Mutations in a minibinder designed against a bacterial DUF1572 domain-containing protein

Target, DUF1572 domain-containing protein: MEGRVWLDEMQSLYRDYKDKCERAAAQVSDDDFFVSFGRSPHSIAVLMKHIGGNHRSRWRNFLTTDGEKQDRHRETEFTAEGETRASIHEKWEEGWRIAFETLANLGSADLERTITIRGQPLSVVQAIHRNLNHVVYHTGQIVQLARHLTGNAWQTLSIAPGKSDEFNAAMRAKFGNWWSNDHGNESE

Starting binder: SDDEEDEGMSPDQLASKLLLELFRGGLSDDEWDKKFKKLEKAAKKLGEPVATDYINIALFHRALVQDN

Predicted starting complex, target first:
Amino acid sequence: MEGRVWLDEMQSLYRDYKDKCERAAAQVSDDDFFVSFGRSPHSIAVLMKHIGGNHRSRWRNFLTTDGEKQDRHRETEFTAEGETRASIHEKWEEGWRIAFETLANLGSADLERTITIRGQPLSVVQAIHRNLNHVVYHTGQIVQLARHLTGNAWQTLSIAPGKSDEFNAAMRAKFGNWWSNDHGNESE
Amino acid sequence: SDDEEDEGMSPDQLASKLLLELFRGGLSDDEWDKKFKKLEKAAKKLGEPVATDYINIALFHRALVQDN
């Protein structure tokens, strides 16, 4: 697959996931946007703030600096104190803007390069998949929260009702509960 | 996908190609499982934790699409 075509398809996947998060979040009230359960800090607001902060760290000066920027205060991403839905949206959009500008400016020759995240070497291709994994994982959390909070008013984003239970049972039978582990996303 | 293309690909390229094919949809469960096994084989050659990124993306996406 030609590198420009591959980059275009990866950008399309990232946009699809951004859209899924936003369509899920749009179904909840402003109050519910900030609700978390138990001891978890993970409201929809916090998860969107965290994705935004992660993107701002990973994608700035992507080819020339480490993916964990020194100006990142990752711990502040896990509270929504002082935030509004508008301020979360601003951070969300800034993180995605930086990600898309970076991906759009990459060329095929850049795919062979090595970058680092907290000193760990990754090819550019591997780093793009590392970040996609992070987005896909947290999108699952956002959709789950939105469905729970919306209840019977939930509007499905992509799949017919009733088929999910059969699929999830098959996946658990084939692969166990491996998605119940954090799968290495805690440091992202 | 074309097996001749697969032969000329690095594990990174093959794993990513297979992942994109899984994302396009339109696969039966058997077709999905066969392609996923190819993805696992290619991804494992990359070592951990990189292999887990490819494998997780495929599994989380399938779960999300079918659960949602």

All structures were predicted, and every verdict on binding was computed from them rather than measured.

1. The binder mutations I57->F and D67->L were together computed to be strongly unfavorable relative to the parent, here the starting design. I57, in helix 4, had packed against target H129, L132 and N133, while D67 had formed a salt bridge with target R147 and a hydrogen bond with N168. The mutant could not be placed reliably on the target. Crowding by the larger ring and loss of the charge pair were both plausible causes.

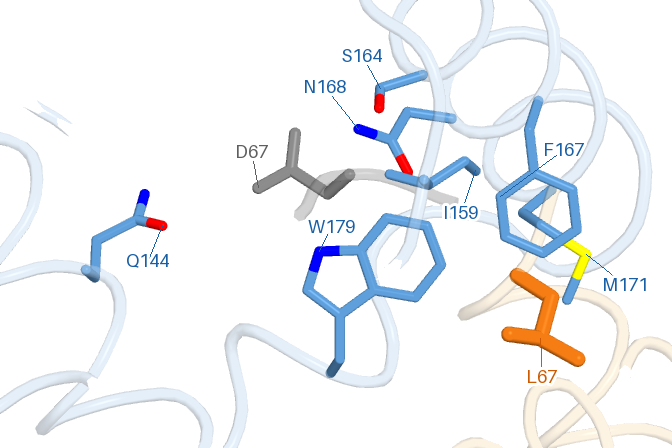
D67->L is overlaid on the parent's pose, with the old side chain gray, the new one orange and target residues, including Q144, F167 and N168, blue. In every panel, a dashed line is a polar contact in that particular model; the text goes by what most predictions agree on, which may be fewer bonds.

2. R62->T, in helix 4, was computed to be unfavorable. The arginine had rested against target F167, whereas threonine made no lasting contact. The binder shifted, gaining contacts with target S123 and Q120 but losing the packing of its Q66 against F167. The short threonine probably could not reach the aromatic ring.

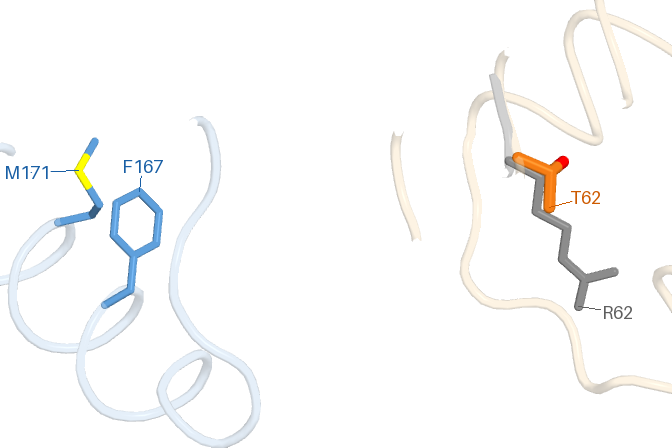
R62->T is shown with target F167 and M171.

3. Though conservative, I57->V was computed to be highly unfavorable. Valine kept contact with target L132 and N133 but exchanged H129 for V136. Despite some new packing elsewhere, binder D53, a helical turn away, lost its salt bridge to target R130 and its hydrogen bond to N133. Isoleucine's extra carbon may have helped seat the helix so that these polar contacts could form.

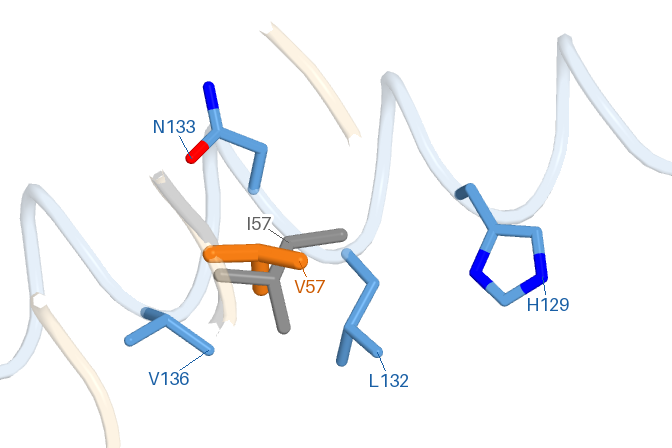
I57->V is shown among target H129, L132, N133 and V136.

4. For F60->L, in helix 4, the computed effect was unfavorable. Phenylalanine had lain against target V136, Y137 and H183; leucine retained V136 and Y137 and met F175 instead of H183. The binder moved, its R62 and Q66 no longer packed against target F167, and its D67 lost the salt bridge to R147. Hydrophobicity alone thus seemed a poor substitute for the broad, flat ring.

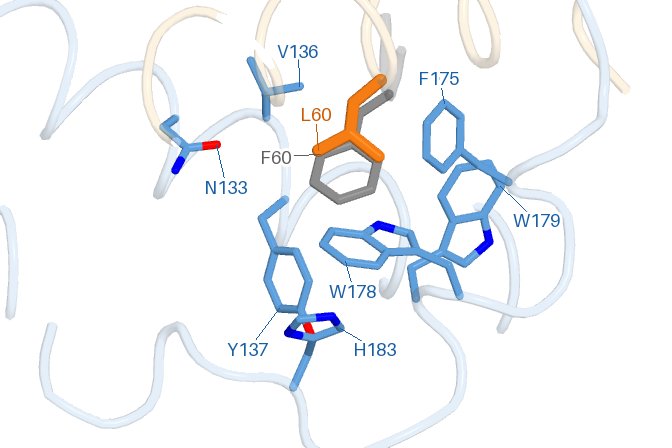
F60->L is shown with target residues including V136, Y137, F175 and H183.

5. The mutant carrying D53->S and Q66->E, both in helix 4, was computed to be very unfavorable. D53 had paired with target R130 and hydrogen-bonded to N133, while Q66 had packed against target F167 and made a backbone hydrogen bond with S164. No dependable binding arrangement emerged. Serine could not supply the salt bridge, and glutamate may have put a charge beside an aromatic surface, but their effects were not separated.

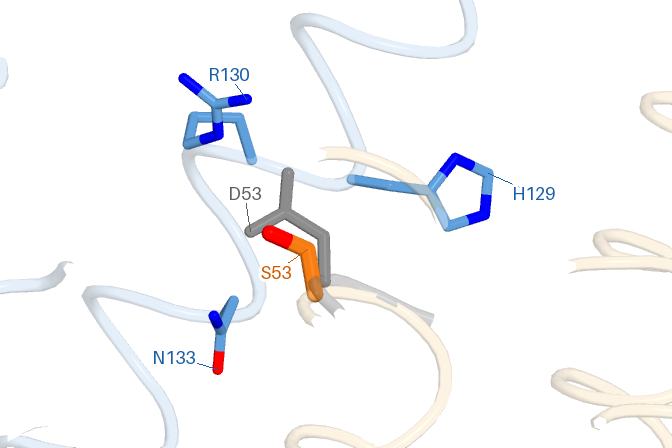
D53->S is overlaid on the parent's pose beside target H129, R130 and N133.

6. Y54->E was computed to be strongly unfavorable. This helix 4 tyrosine had both packed against target H129 and hydrogen-bonded to it, and without it the binder's position was uncertain. Glutamate can accept hydrogen bonds, but it probably could not replace the uncharged aromatic surface next to the histidine.

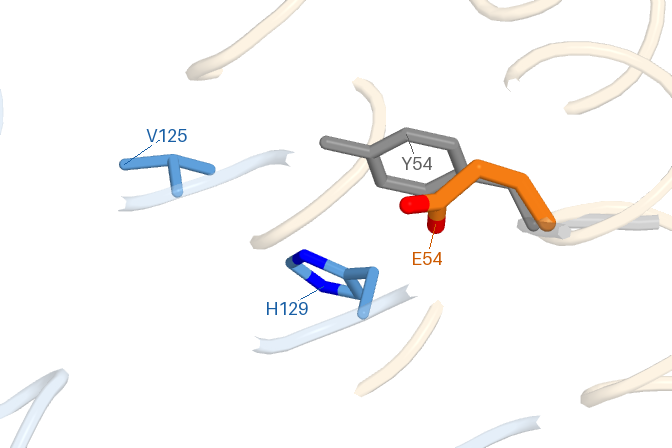
Y54->E is overlaid on the parent's pose with target V125 and H129.

7. Combining F23->G with F60->D was computed to be markedly unfavorable. F23, in helix 2, had covered target L13, and F60 had occupied the patch around target V136 and Y137. The prediction gave no trustworthy complex. Removing one ring and replacing the other with a charge likely cost hydrophobic packing, and glycine may also have loosened the helix.

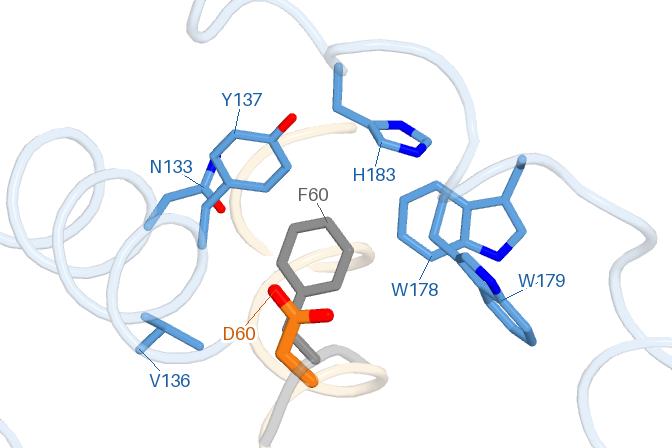
F60->D is overlaid on the parent's pose near target V136, Y137, W178 and H183.

8. The pair S16->G and F23->H, both in helix 2, was computed to be highly unfavorable. S16 had hydrogen-bonded to target W6 and H129, and F23 had contacted target L13. The mutant had no well-defined placement. A more flexible helix, a more polar ring against the leucine, or both could have been responsible.

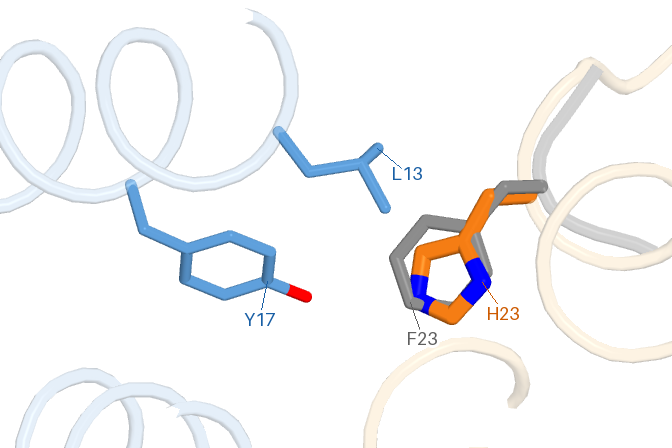
F23->H is overlaid on the parent's pose with target L13 and Y17.

9. D53->N was computed to be unfavorable by a wide margin. Where aspartate had made a salt bridge with target R130 and a hydrogen bond with N133, asparagine only grazed them. Binder D12 and Y54 also lost their hydrogen bonds to target Q126 and H129, respectively, although some packing appeared elsewhere. Because the two side chains are nearly the same size, the result pointed to a need for the negative charge.

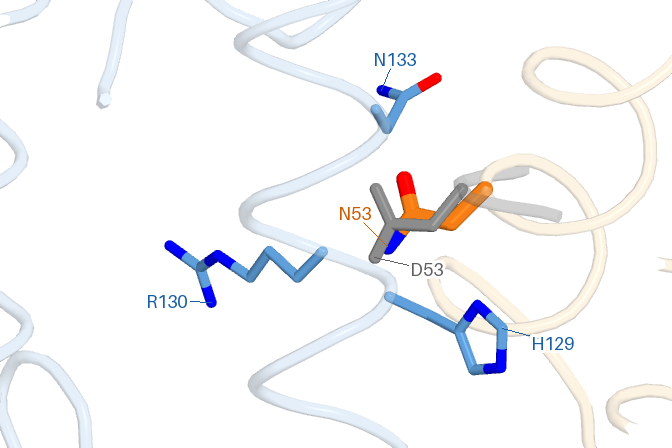
D53->N is shown with target H129, R130 and N133.

10. Together, F36->L and A63->V were computed to be roughly neutral, and they were not carried forward. Position 36, in helix 3, had no persistent target contact with either side chain. At position 63, in helix 4, packing moved from target F167 to F175. Binder N68 gained a backbone hydrogen bond with target W154 while binder R62 left F167, so gains and losses may have balanced.

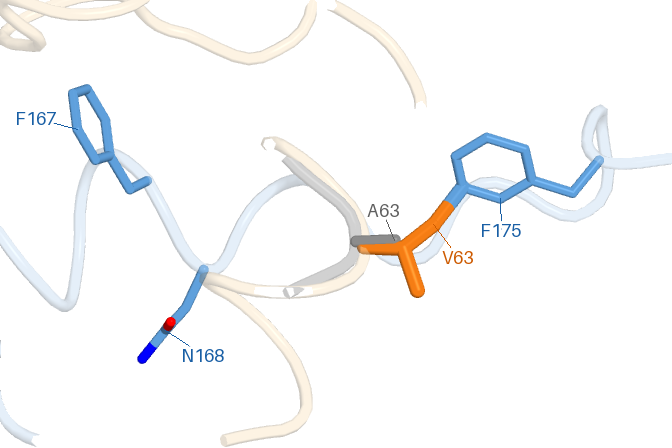
A63->V is shown with target F167, N168 and F175.

11. F60->A with V65->A was computed to be strongly unfavorable. Of the phenylalanine's packing, only a faint contact with target V136 remained, and position 65 lost its already marginal contact with target S158 and I159. Binder R62 and Q66 also ceased packing against target F167. The missing ring was the likelier cause, given mutant 4, although V65->A was not examined alone.

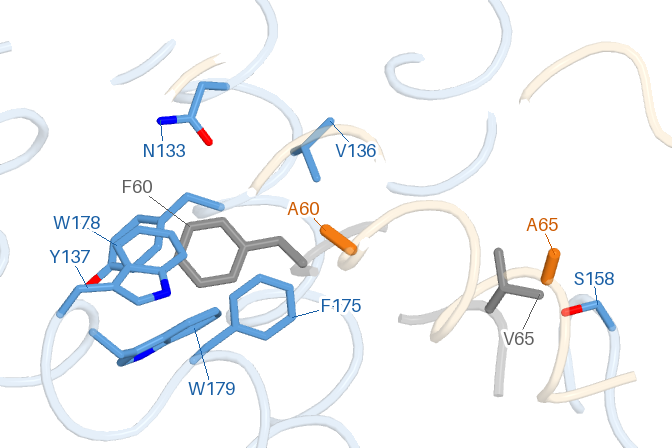
F60->A and V65->A are shown with target residues including V136, Y137 and S158.

12. The computed outcome of Y54->R with V65->L was very unfavorable. Like tyrosine, arginine packed against target H129 and hydrogen-bonded to it, while leucine lost valine's light contact with target S158 and I159. The binder shifted, however, and its D12 and S16 lost hydrogen bonds to target Q126, W6 and H129. A flexible, charged side chain may have held the helices less well than the ring, but a contribution from position 65 could not be excluded.

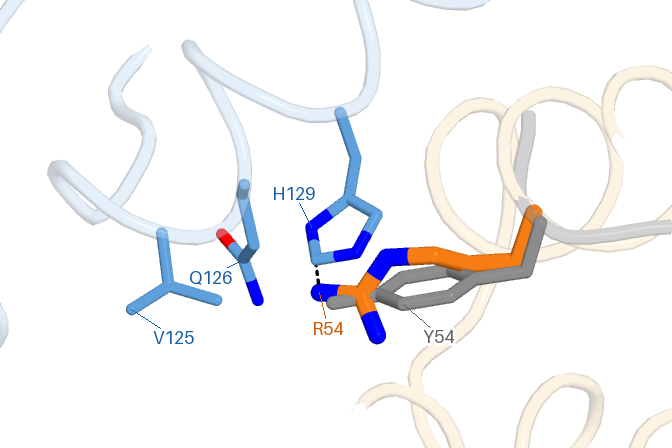
Y54->R is shown with target V125, Q126 and H129.

13. I55->A was computed to be markedly unfavorable. I55, in helix 4, had made no sustained contact with the target, yet the mutant could not be positioned with confidence. Interface contacts did not explain this; the isoleucine may have supported the binder's own fold.

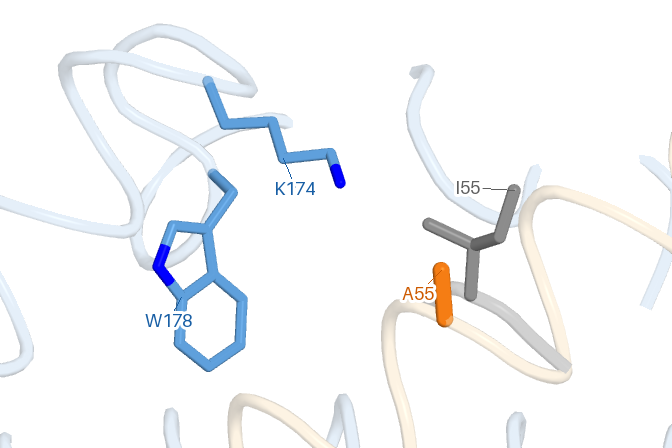
I55->A is overlaid on the parent's pose with target K174 and W178.

14. F23->L with L64->I was computed to be favorable, and this mutant became the parent. F23 had packed against target L13, whereas leucine only brushed L13 and S180. At position 64, in helix 4, packing moved from target Y17 and V143 to G140. As the binder resettled, its D12 gained a hydrogen bond to target S123, its S16 lost those to W6 and H129, and its R62 left F167. Isoleucine may have fitted the space over the target glycine, but neither mutation could be credited alone.

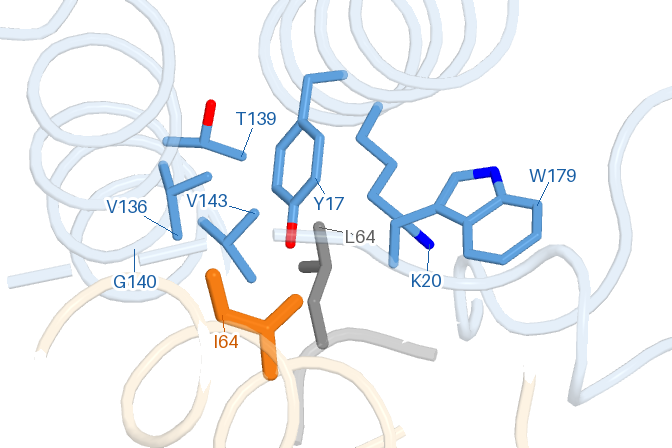
L64->I is shown with target residues including Y17, K20, G140 and V143.

15. On the new parent, D53->S with F60->W was computed to be highly unfavorable, and both were discarded. Serine still touched target N133 but lacked aspartate's hydrogen bond to it and the salt bridge to R130. Tryptophan kept target V136 and Y137 and added F175, while the binder shifted and its D12 lost the bond to target S123. The missing charge was a likely cause, in line with mutant 9, although the bulkier ring may have contributed.

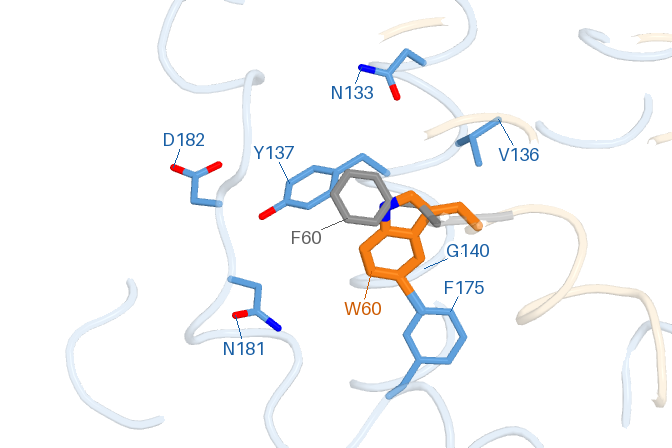
F60->W is shown with target residues including V136, Y137 and F175.

16. S16->A was computed to be favorable and was retained. In the parent, this helix 2 serine had already lost its hydrogen bonds and only skimmed target W6, V125 and H129; alanine did likewise. The pose changed and binder D53 stopped packing against target N133, so the contacts did not account for the gain. Alanine may have stabilized the helix or removed an unsatisfied hydroxyl. The former would also fit the result with glycine, a poor helix former, in mutant 8.

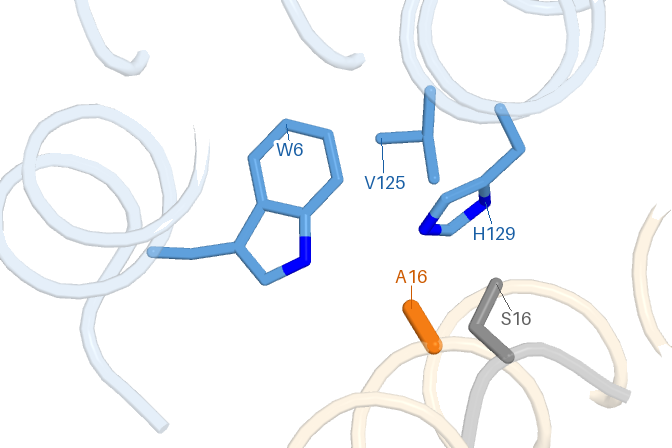
S16->A is shown with target W6, V125 and H129.

The best design carried S16->A, F23->L and L64->I. It was computed to be far more favorable than the starting design, and its interface was predicted with confidence.

Final binder: SDDEEDEGMSPDQLAAKLLLELLRGGLSDDEWDKKFKKLEKAAKKLGEPVATDYINIALFHRAIVQDN

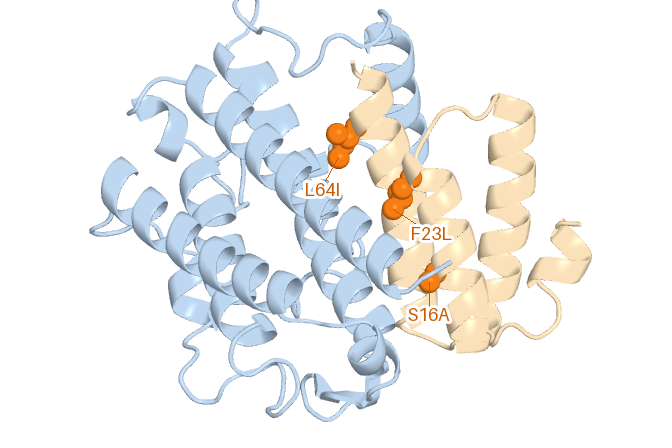
The final complex is shown with the target pale blue, the binder pale orange and the side chains from S16->A, F23->L and L64->I as orange spheres.

The predictions favored a binder anchored by helix 4, with a negative charge at position 53 facing target R130, tyrosine at 54 against H129, isoleucine at 57 against H129, L132 and N133, and phenylalanine at 60 over V136 and Y137. Around this core, the final model placed binder H61 against target Y17, A63 against F167 and M171, and D67 in a salt bridge with R147. From helix 2, D12 hydrogen-bonded to target S123 and Q126, L20 packed against W6, and R24 paired with E9; none of these surrounding positions was mutated alone. Leucine at 23 and isoleucine at 64 were favored as a pair, and with them alanine at 16. The predictions argued against neutralizing binder D53, putting a charge at 54, or shortening I57, F60 or, in the starting design, R62. They also disfavored trimming I55, even though it made no lasting contact with the target.